# Residue swaps in a 65-residue minibinder against an MBL fold metallo-hydrolase

The target is an MBL fold metallo-hydrolase from Deinococcus, possibly one domain of it.

Target sequence: MPLLAHPLEHPQLTGEVHDLPYPAGRPDLGELVSRAHPKVPADALHAVHPGETVLGWAVVSLPGHTHGQIGVMMDGVLVAADAVIGAADGAHLPRAAYNADHPQAQDTLRRIAGMDLRAVLPGHGGPLSPAQVRRRAERA

Starting binder: QFSFNDDELVAFFSSDYSSFTEKNFKFAEKLYSDKDSKKSLKFIKNTYEFFKKSEAAFLKNLKNQ

Predicted structure:
């Protein structure tokens, strides 16, 4: 099974390192969580970069939660991973302690809000409208 | 450019494996069902199914720690 990820994510995915950068101040928990994730064989893992297209999906850079986080977009639908979280009351960011670079995560949310989208599909929670994301970004 | 078997392709959005819920997959599936975008839908389906299995393995591994 060919598996695609941004190169910055590869060392964690293969198990070369076990240093997830959150929660802040607890590298022991970051290591424990990283070691619990199943690892990807290096020969199955391939690089993908922002600006490339994969089977109709444009690869988009969405850094902040992790440094190499990407999303994919087609026809105005953005799969945003943990660049945004969906909840009953709308869109949220992960808490600051759970972002590798929280200011970068805030900038990424503002960029998503400026995109011409039909829907945003977060890593957690249900689908979000562009208006829900814009409302959250106005307070970031 | 990728040169893979299109029917088996999966993406990781981040190294913490968070990417996609069943609700979000079903939402995307409905939006593209009328476009005859079989390979594009297969990619997202494979990605969702892979992360579902990975989450189960992750939770099992945490119990063993």

Nothing here has been tested at the bench: the structures and every effect on binding are a model's predictions.

## 1. N24F and F58H

The first design changes two helix positions in the starting binder, which is the running best for now. Binder N24, on the first helix, touches the target's L121, G126 and P127, and its side chain hydrogen-bonds to the backbone of P122 and G125. Binder F58, on the second helix, sits against the target's V33, A36 and H37.

The affinity conferred by N24F plus F58H is predicted to trail that of the running best by a wide margin, so neither swap is kept. The model can't settle on a placement for this binder, so there are no new contacts to read. One likely factor is that phenylalanine can't make asparagine's side-chain hydrogen bonds, but the pair doesn't show which swap hurts more.

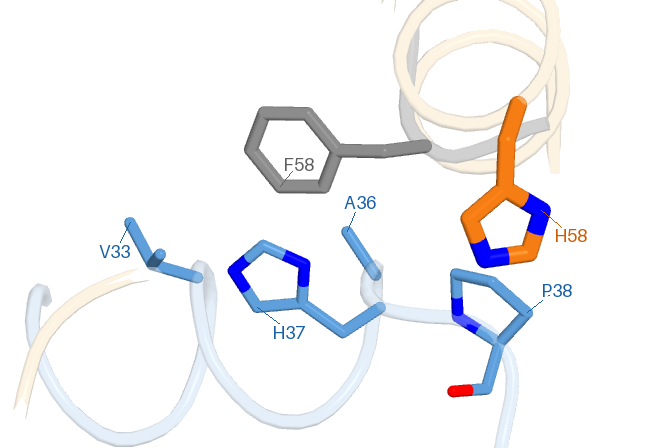
F58H laid onto the earlier design's pose, with the old side chain gray, the new one orange and the target's V33, A36, H37 and P38 blue. The close-ups each come from a single predicted structure, whose polar contacts are dashed; the discussion ignores those that don't recur across predictions.

## 2. S19G and S40A

Binder S19 is in a loop, only grazing the target's V79, A81, P122 and G123. Binder S40, on the second helix, touches the target's M74. Its side chain hydrogen-bonds to the backbone of L55, and its own backbone bonds to W57.

Under S19G and S40A, the predicted affinity of this binder moves plainly upward, and both swaps carry forward. A40 gives up the side-chain bond to L55, keeps the backbone bond to W57, and now rests on both W57 and M74. G19 still only skims the target, while binder T21 gains contact with G125. A small nonpolar side chain probably suits the W57 and M74 surface, though S19G may contribute too.

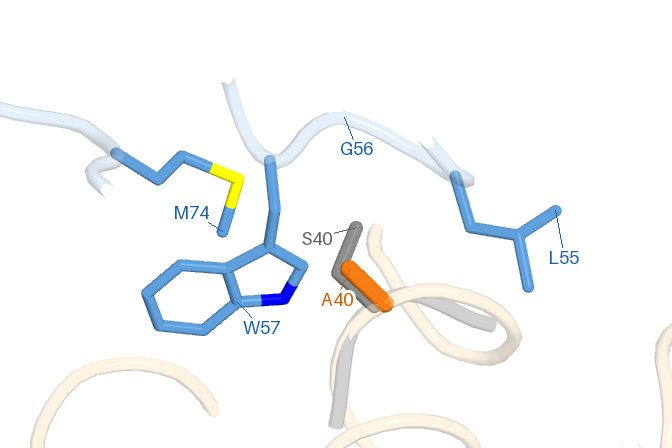
S40A beside the target's L55, G56, W57 and M74.

## 3. V10F and F13L

Binder V10 is on the edge strand, touching the target's M1 and L3 and pairing backbone to backbone with P2 and L4. Binder F13, in the loop just after, pairs the same way with I70 and fills a greasy patch made of I70, V72, V79 and A81.

Swapping in V10F and F13L is expected to leave the binder a plainly weaker binder of the target, so the running best stands. Both backbone pairings survive. F10 loses M1, and L13 reaches only I70 and A81, no longer V72 or V79. Leucine is smaller than phenylalanine, which may be why the patch is less well filled, but V10F could share the blame.

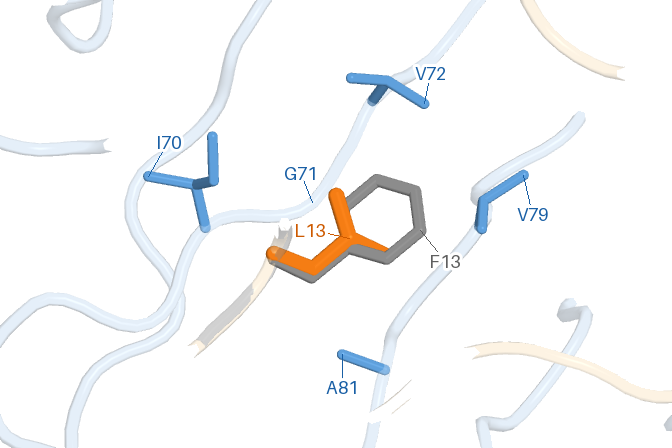
F13L beside the target's I70, G71, V72, V79 and A81.

## 4. E8Y, A11I and K39R

These three positions have light contacts. Binder E8, in a loop, skims the target's M1 and P2. Binder A11, on the strand, just reaches L4. Binder K39, on the second helix, lies against L55.

With E8Y, A11I and K39R, the overall complex seems, in the model, just as tightly bound. The running best is unchanged, and none of the three is carried forward. Y8 now rests on M1 and I11 on L4 and I70, while R39 mostly lets go of L55. The added contacts don't explain the flat result; gains and losses may simply cancel.

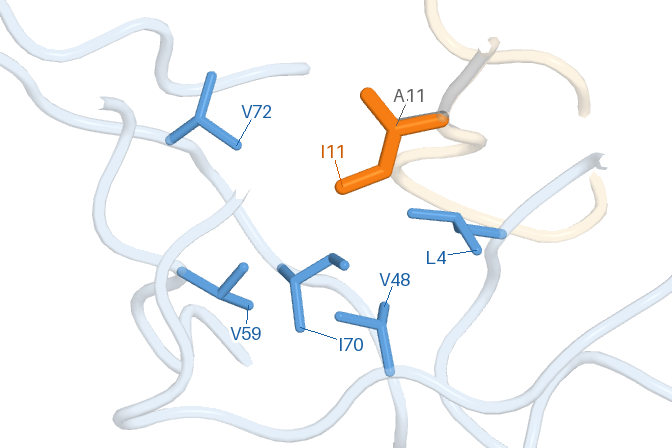
A11I beside the target's L4, V48, V59, I70 and V72.

## 5. G19T, I44F and F58L

G19, from the second design, lies near the target's A81, P122 and G123. Binder I44, on the second helix, leans on the target's W57. F58 comes up again, still against V33, A36 and H37.

Here is the model's call for G19T, I44F and F58L: binding is down, and by a lot. The running best keeps G19, I44 and F58. T19 does gain a side-chain hydrogen bond to the backbone of G123, but F44 trades W57 for V79, and L58 keeps A36 and H37 while losing V33. Leucine has less bulk than phenylalanine, a plausible part of the loss, though three swaps at once leave the cause open.

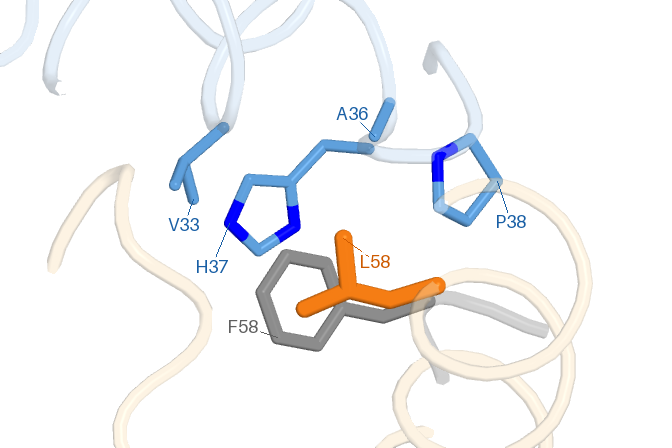
F58L beside the target's V33, A36, H37 and P38.

## 6. F13I, N24Y and A28F

Two familiar positions return. F13 still fills the I70, V72, V79 and A81 patch and pairs with I70. N24 touches L121 and G126 and holds the backbone of P122 and G125. Binder A28, on the first helix, comes just within reach of the target's L121.

F13I, N24Y and A28F, applied to this binder, yield a much looser predicted binder of the target, and all three are dropped. The model again finds no placement it trusts, so the contacts can't say why. Two of the swaps add large rings on the first helix, and crowding there is one possibility.

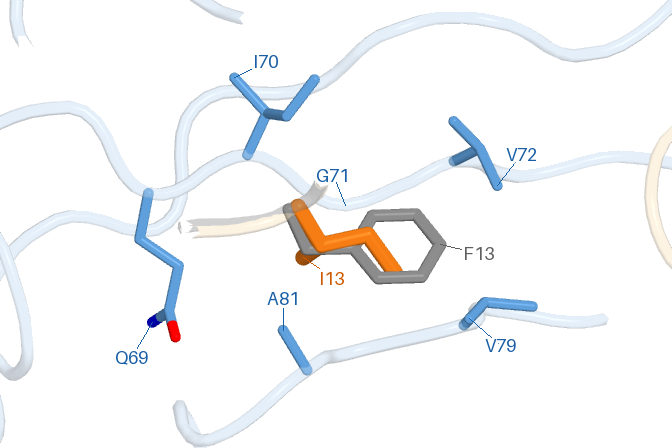
F13I beside the target's Q69, I70, G71, V72, V79 and A81.

## 7. E8V, F12V and S37K

Binder E8 still only skims M1 and P2. Binder F12, on the strand, covers the target's L3, L13 and V40 and pairs backbone to backbone with L4. Binder S37, in the loop between the helices, has no lasting contact with the target.

The affinity conferred by E8V, F12V and S37K is predicted to exceed that of the running best plainly, and all three carry forward. V8 settles on P2. V12 keeps the L4 pairing and L13 but gives up L3 and V40. K37 reaches M74 and forms a salt bridge with D75. That pairing of opposite charges is the most obvious gain, but no design here tests the three swaps apart.

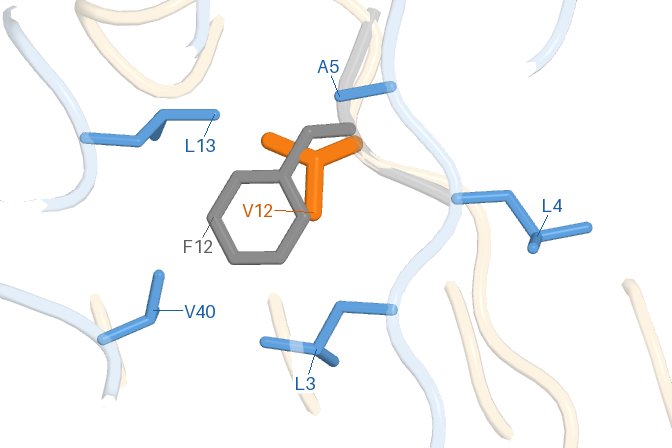
F12V beside the target's L3, L4, A5, L13 and V40.

## 8. S14Q and S15G

Both positions are in the loop after the strand. Binder S14 touches the target's T66 and Q69. Binder S15 lies against E9, Q12 and L13, with hydrogen bonds to E9 from both its backbone and its side chain.

Under S14Q and S15G, the predicted affinity of this binder moves plainly downward, and the running best keeps both serines. Q14 holds T66 and Q69 and even adds a hydrogen bond to D82. G15 keeps only its backbone bond to E9. Glycine has no side chain to make the rest, which probably outweighs what Q14 gains.

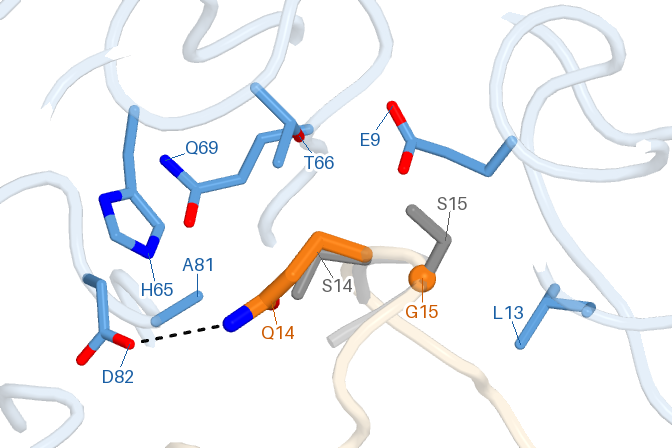
S14Q and S15G beside the target's E9, L13, H65, T66, Q69, A81 and D82.

## 9. A40K and A57N

A40, carried since the second design, rests on the target's W57 and M74 and bonds to W57 through its backbone. Binder A57, farther along the same helix, touches the target's P38.

Swapping in A40K and A57N is expected to leave the binder a plainly weaker binder of the target, and both alanines stay. K40 keeps the backbone bond and M74 but loses its contact with W57; N57 still touches P38. Elsewhere, T21 loses its hydrogen bond to the backbone of G125. A charged side chain is probably a poorer neighbor for W57 than alanine's small nonpolar one.

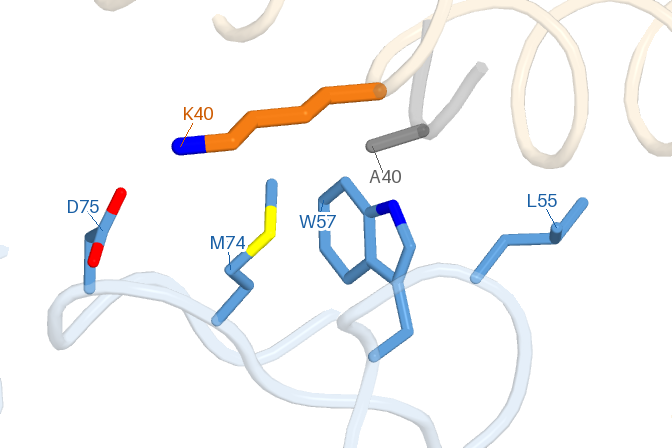
A40K beside the target's L55, W57, M74 and D75.

## 10. S14T, Y32E and K37E

S14 again touches T66 and Q69. Binder Y32, on the first helix, lies across the target's W57, M74, D75 and V77, and its side chain hydrogen-bonds to the backbone of M74. K37, from the seventh design, touches M74 and pairs with D75.

With S14T, Y32E and K37E, the overall complex seems, by prediction, plainly more loosely bound. The running best holds. T14 keeps both of its predecessor's contacts, but E32 only grazes D75 and E37 touches nothing steadily. Both glutamates put negative charge near the target's negative D75, a likely source of the loss.

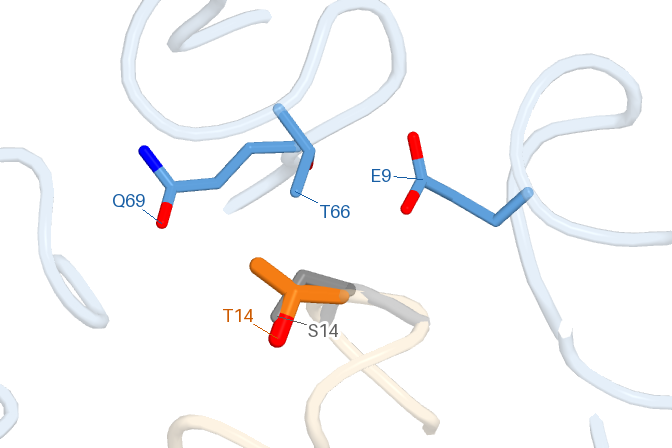
S14T beside the target's E9, T66 and Q69.

## 11. F4S and F13A

Binder F4, in the loop before the strand, covers the target's P2, L4 and H46. F13 is tried a third time, again starting from its I70 pairing and its greasy patch.

Here is the predicted call for F4S and F13A: binding is far down, and both phenylalanines stay. S4 has only a faint contact with L55. A13 loses the backbone pairing with I70 and is left near Q69 and A81. Binder F2 moves onto P2 and H46, evidently not enough to compensate. Two large aromatic side chains have become small ones, which probably leaves much of the surface uncovered.

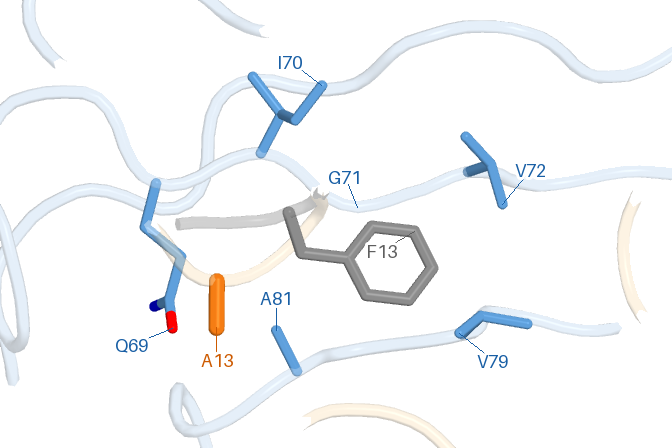
F13A beside the target's Q69, I70, G71, V72, V79 and A81.

## 12. D6Y and L31G

Binder D6, in the loop near the start of the chain, touches the target's L55. Binder L31, on the first helix, lies on V77 and R118.

D6Y and L31G, applied to this binder, yield a far looser predicted binder of the target, and neither is kept. No trustworthy placement emerges, so the contacts are silent on the cause. L31G does remove a whole nonpolar side chain, which may matter, but D6Y can't be cleared.

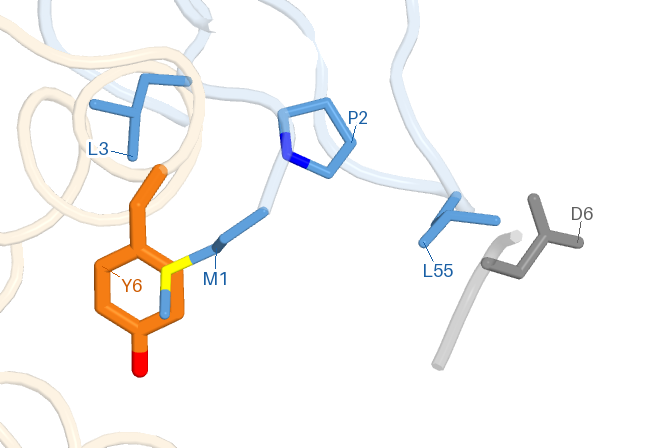
D6Y laid onto the earlier design's pose, beside the target's M1, P2, L3 and L55.

## 13. Y32R and I44W

Y32 is tested with the opposite charge this time, starting from the same contacts with W57, M74, D75 and V77. I44 still leans on the target's W57.

The affinity conferred by Y32R and I44W is predicted to trail that of the running best by a wide margin, so Y32 and I44 remain. W44 keeps W57 and adds V79, yet R32 has no steady contact at all, even with the acidic D75 nearby. Glutamate did poorly here too, in company, so the missing aromatic ring is a likelier common thread than the sign of the charge.

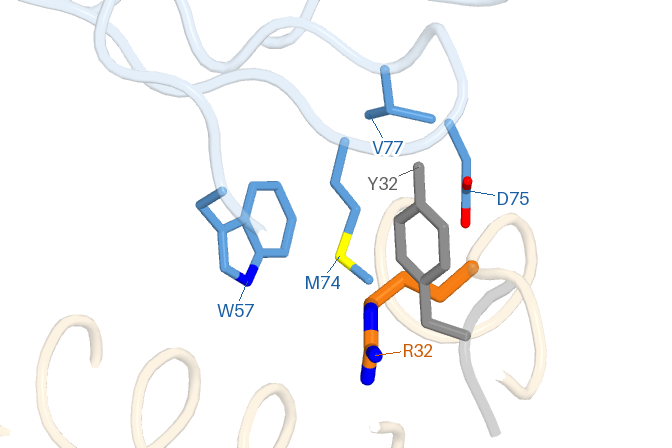
Y32R beside the target's W57, M74, D75 and V77.

## 14. F4Y and A11L

F4 covers P2, L4 and H46, as before. A11 just reaches L4.

Under F4Y and A11L, the predicted affinity of this binder does not move to speak of, and the running best stays as it is. Y4 keeps all three of F4's contacts, and L11 adds L4 and I70. Against that, binder L9 loses L55 and D16 loses H37. Tyrosine retains the aromatic ring, which probably explains why it holds the same spot.

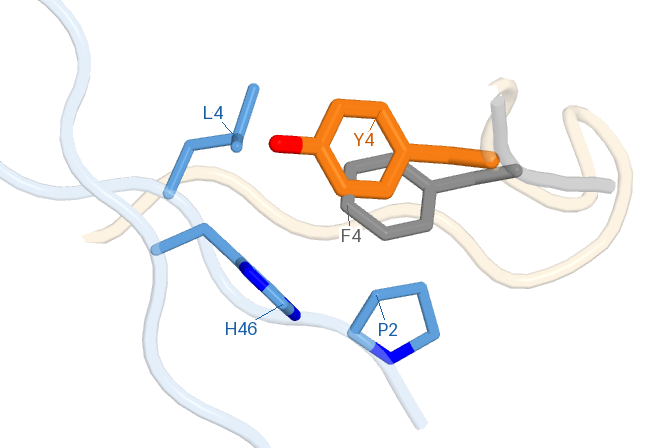
F4Y beside the target's P2, L4 and H46.

## 15. N24I and F27A

N24 still touches L121 and G126 and bonds to the backbone of P122 and G125. Binder F27, one turn along the first helix, covers the target's A119, L121 and P127.

Swapping in N24I and F27A is expected to leave the binder a much weaker binder of the target, and both swaps are discarded. Neither I24 nor A27 keeps a steady contact, and T21 loses its hydrogen bond to the backbone of G125. Isoleucine can't replace asparagine's side-chain hydrogen bonds, which is probably part of the story.

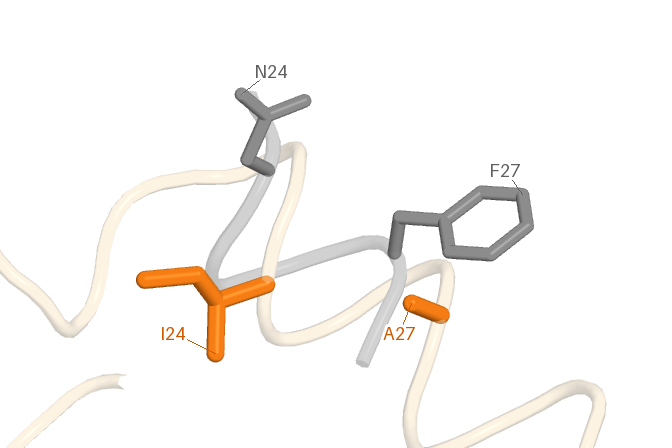
N24I and F27A, with the old binder laid onto the new pose and no target residue close enough to be drawn.

## 16. A40K and A57W

A40K returns with a different partner. A40 rests on W57 and M74 and keeps its backbone bond to W57, while A57 touches P38.

With A40K and A57W, the overall complex seems, in the model, plainly more loosely bound, and the running best stands. K40 keeps the backbone bond and M74 and gains a salt bridge with D75, while W57 of the binder covers H37 and P38. K40 again loses contact with the target's own W57, and T21 loses H124. Lysine's poor fit beside that tryptophan may outweigh the new charge pair.

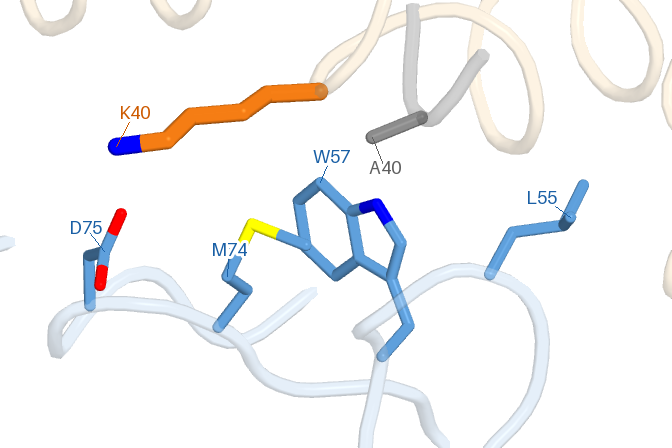
A40K beside the target's L55, W57, M74 and D75.

## The final design

The best design overall is the seventh, which combines S19G and S40A with E8V, F12V and S37K. It is predicted to bind far more strongly than the starting binder.

Final binder: QFSFNDDVLVAVFSSDYSGFTEKNFKFAEKLYSDKDKKKALKFIKNTYEFFKKSEAAFLKNLKNQ

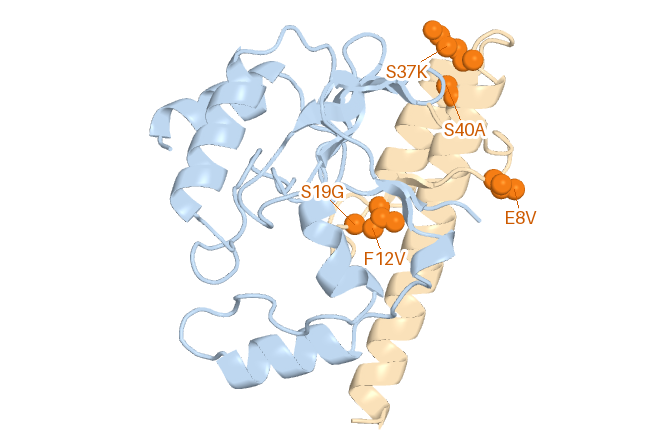
The whole final complex, target pale blue and binder pale orange, with the side chains that differ from the start as orange spheres.

## What this target wants from a binder

The predictions favor a large aromatic at binder position 13, against the target's I70, V72, V79 and A81. Leucine, isoleucine and alanine all appear in losing designs, though always with other swaps. Position 4 also favors an aromatic: tyrosine holds level with phenylalanine, while serine appears in a steep loss.

On the first helix, keep N24 for its side-chain hydrogen bonds to the backbone of P122 and G125; phenylalanine, tyrosine and isoleucine all come with large losses. Keep the Y32 ring over W57, M74 and V77 too, since neither charge does well there. F27 and L31 look like useful nonpolar cover, on thinner evidence.

On the second helix, the predictions favor phenylalanine at 58 and a small nonpolar residue at 40, where lysine loses twice, each time beside a change at 57. At 37, near the acidic D75, lysine appears in a gain and glutamate in a loss, so positive charge looks the better choice. S15 seems worth keeping for its bonds to E9.

Position 11 is forgiving: bigger nonpolar side chains add contacts there but no predicted gain. Avoid trimming the aromatics, placing acids near D75, or trading N24 for a side chain that can't make its hydrogen bonds. Most of these swaps were made in company, so treat each lesson as a strong hint and test it alone.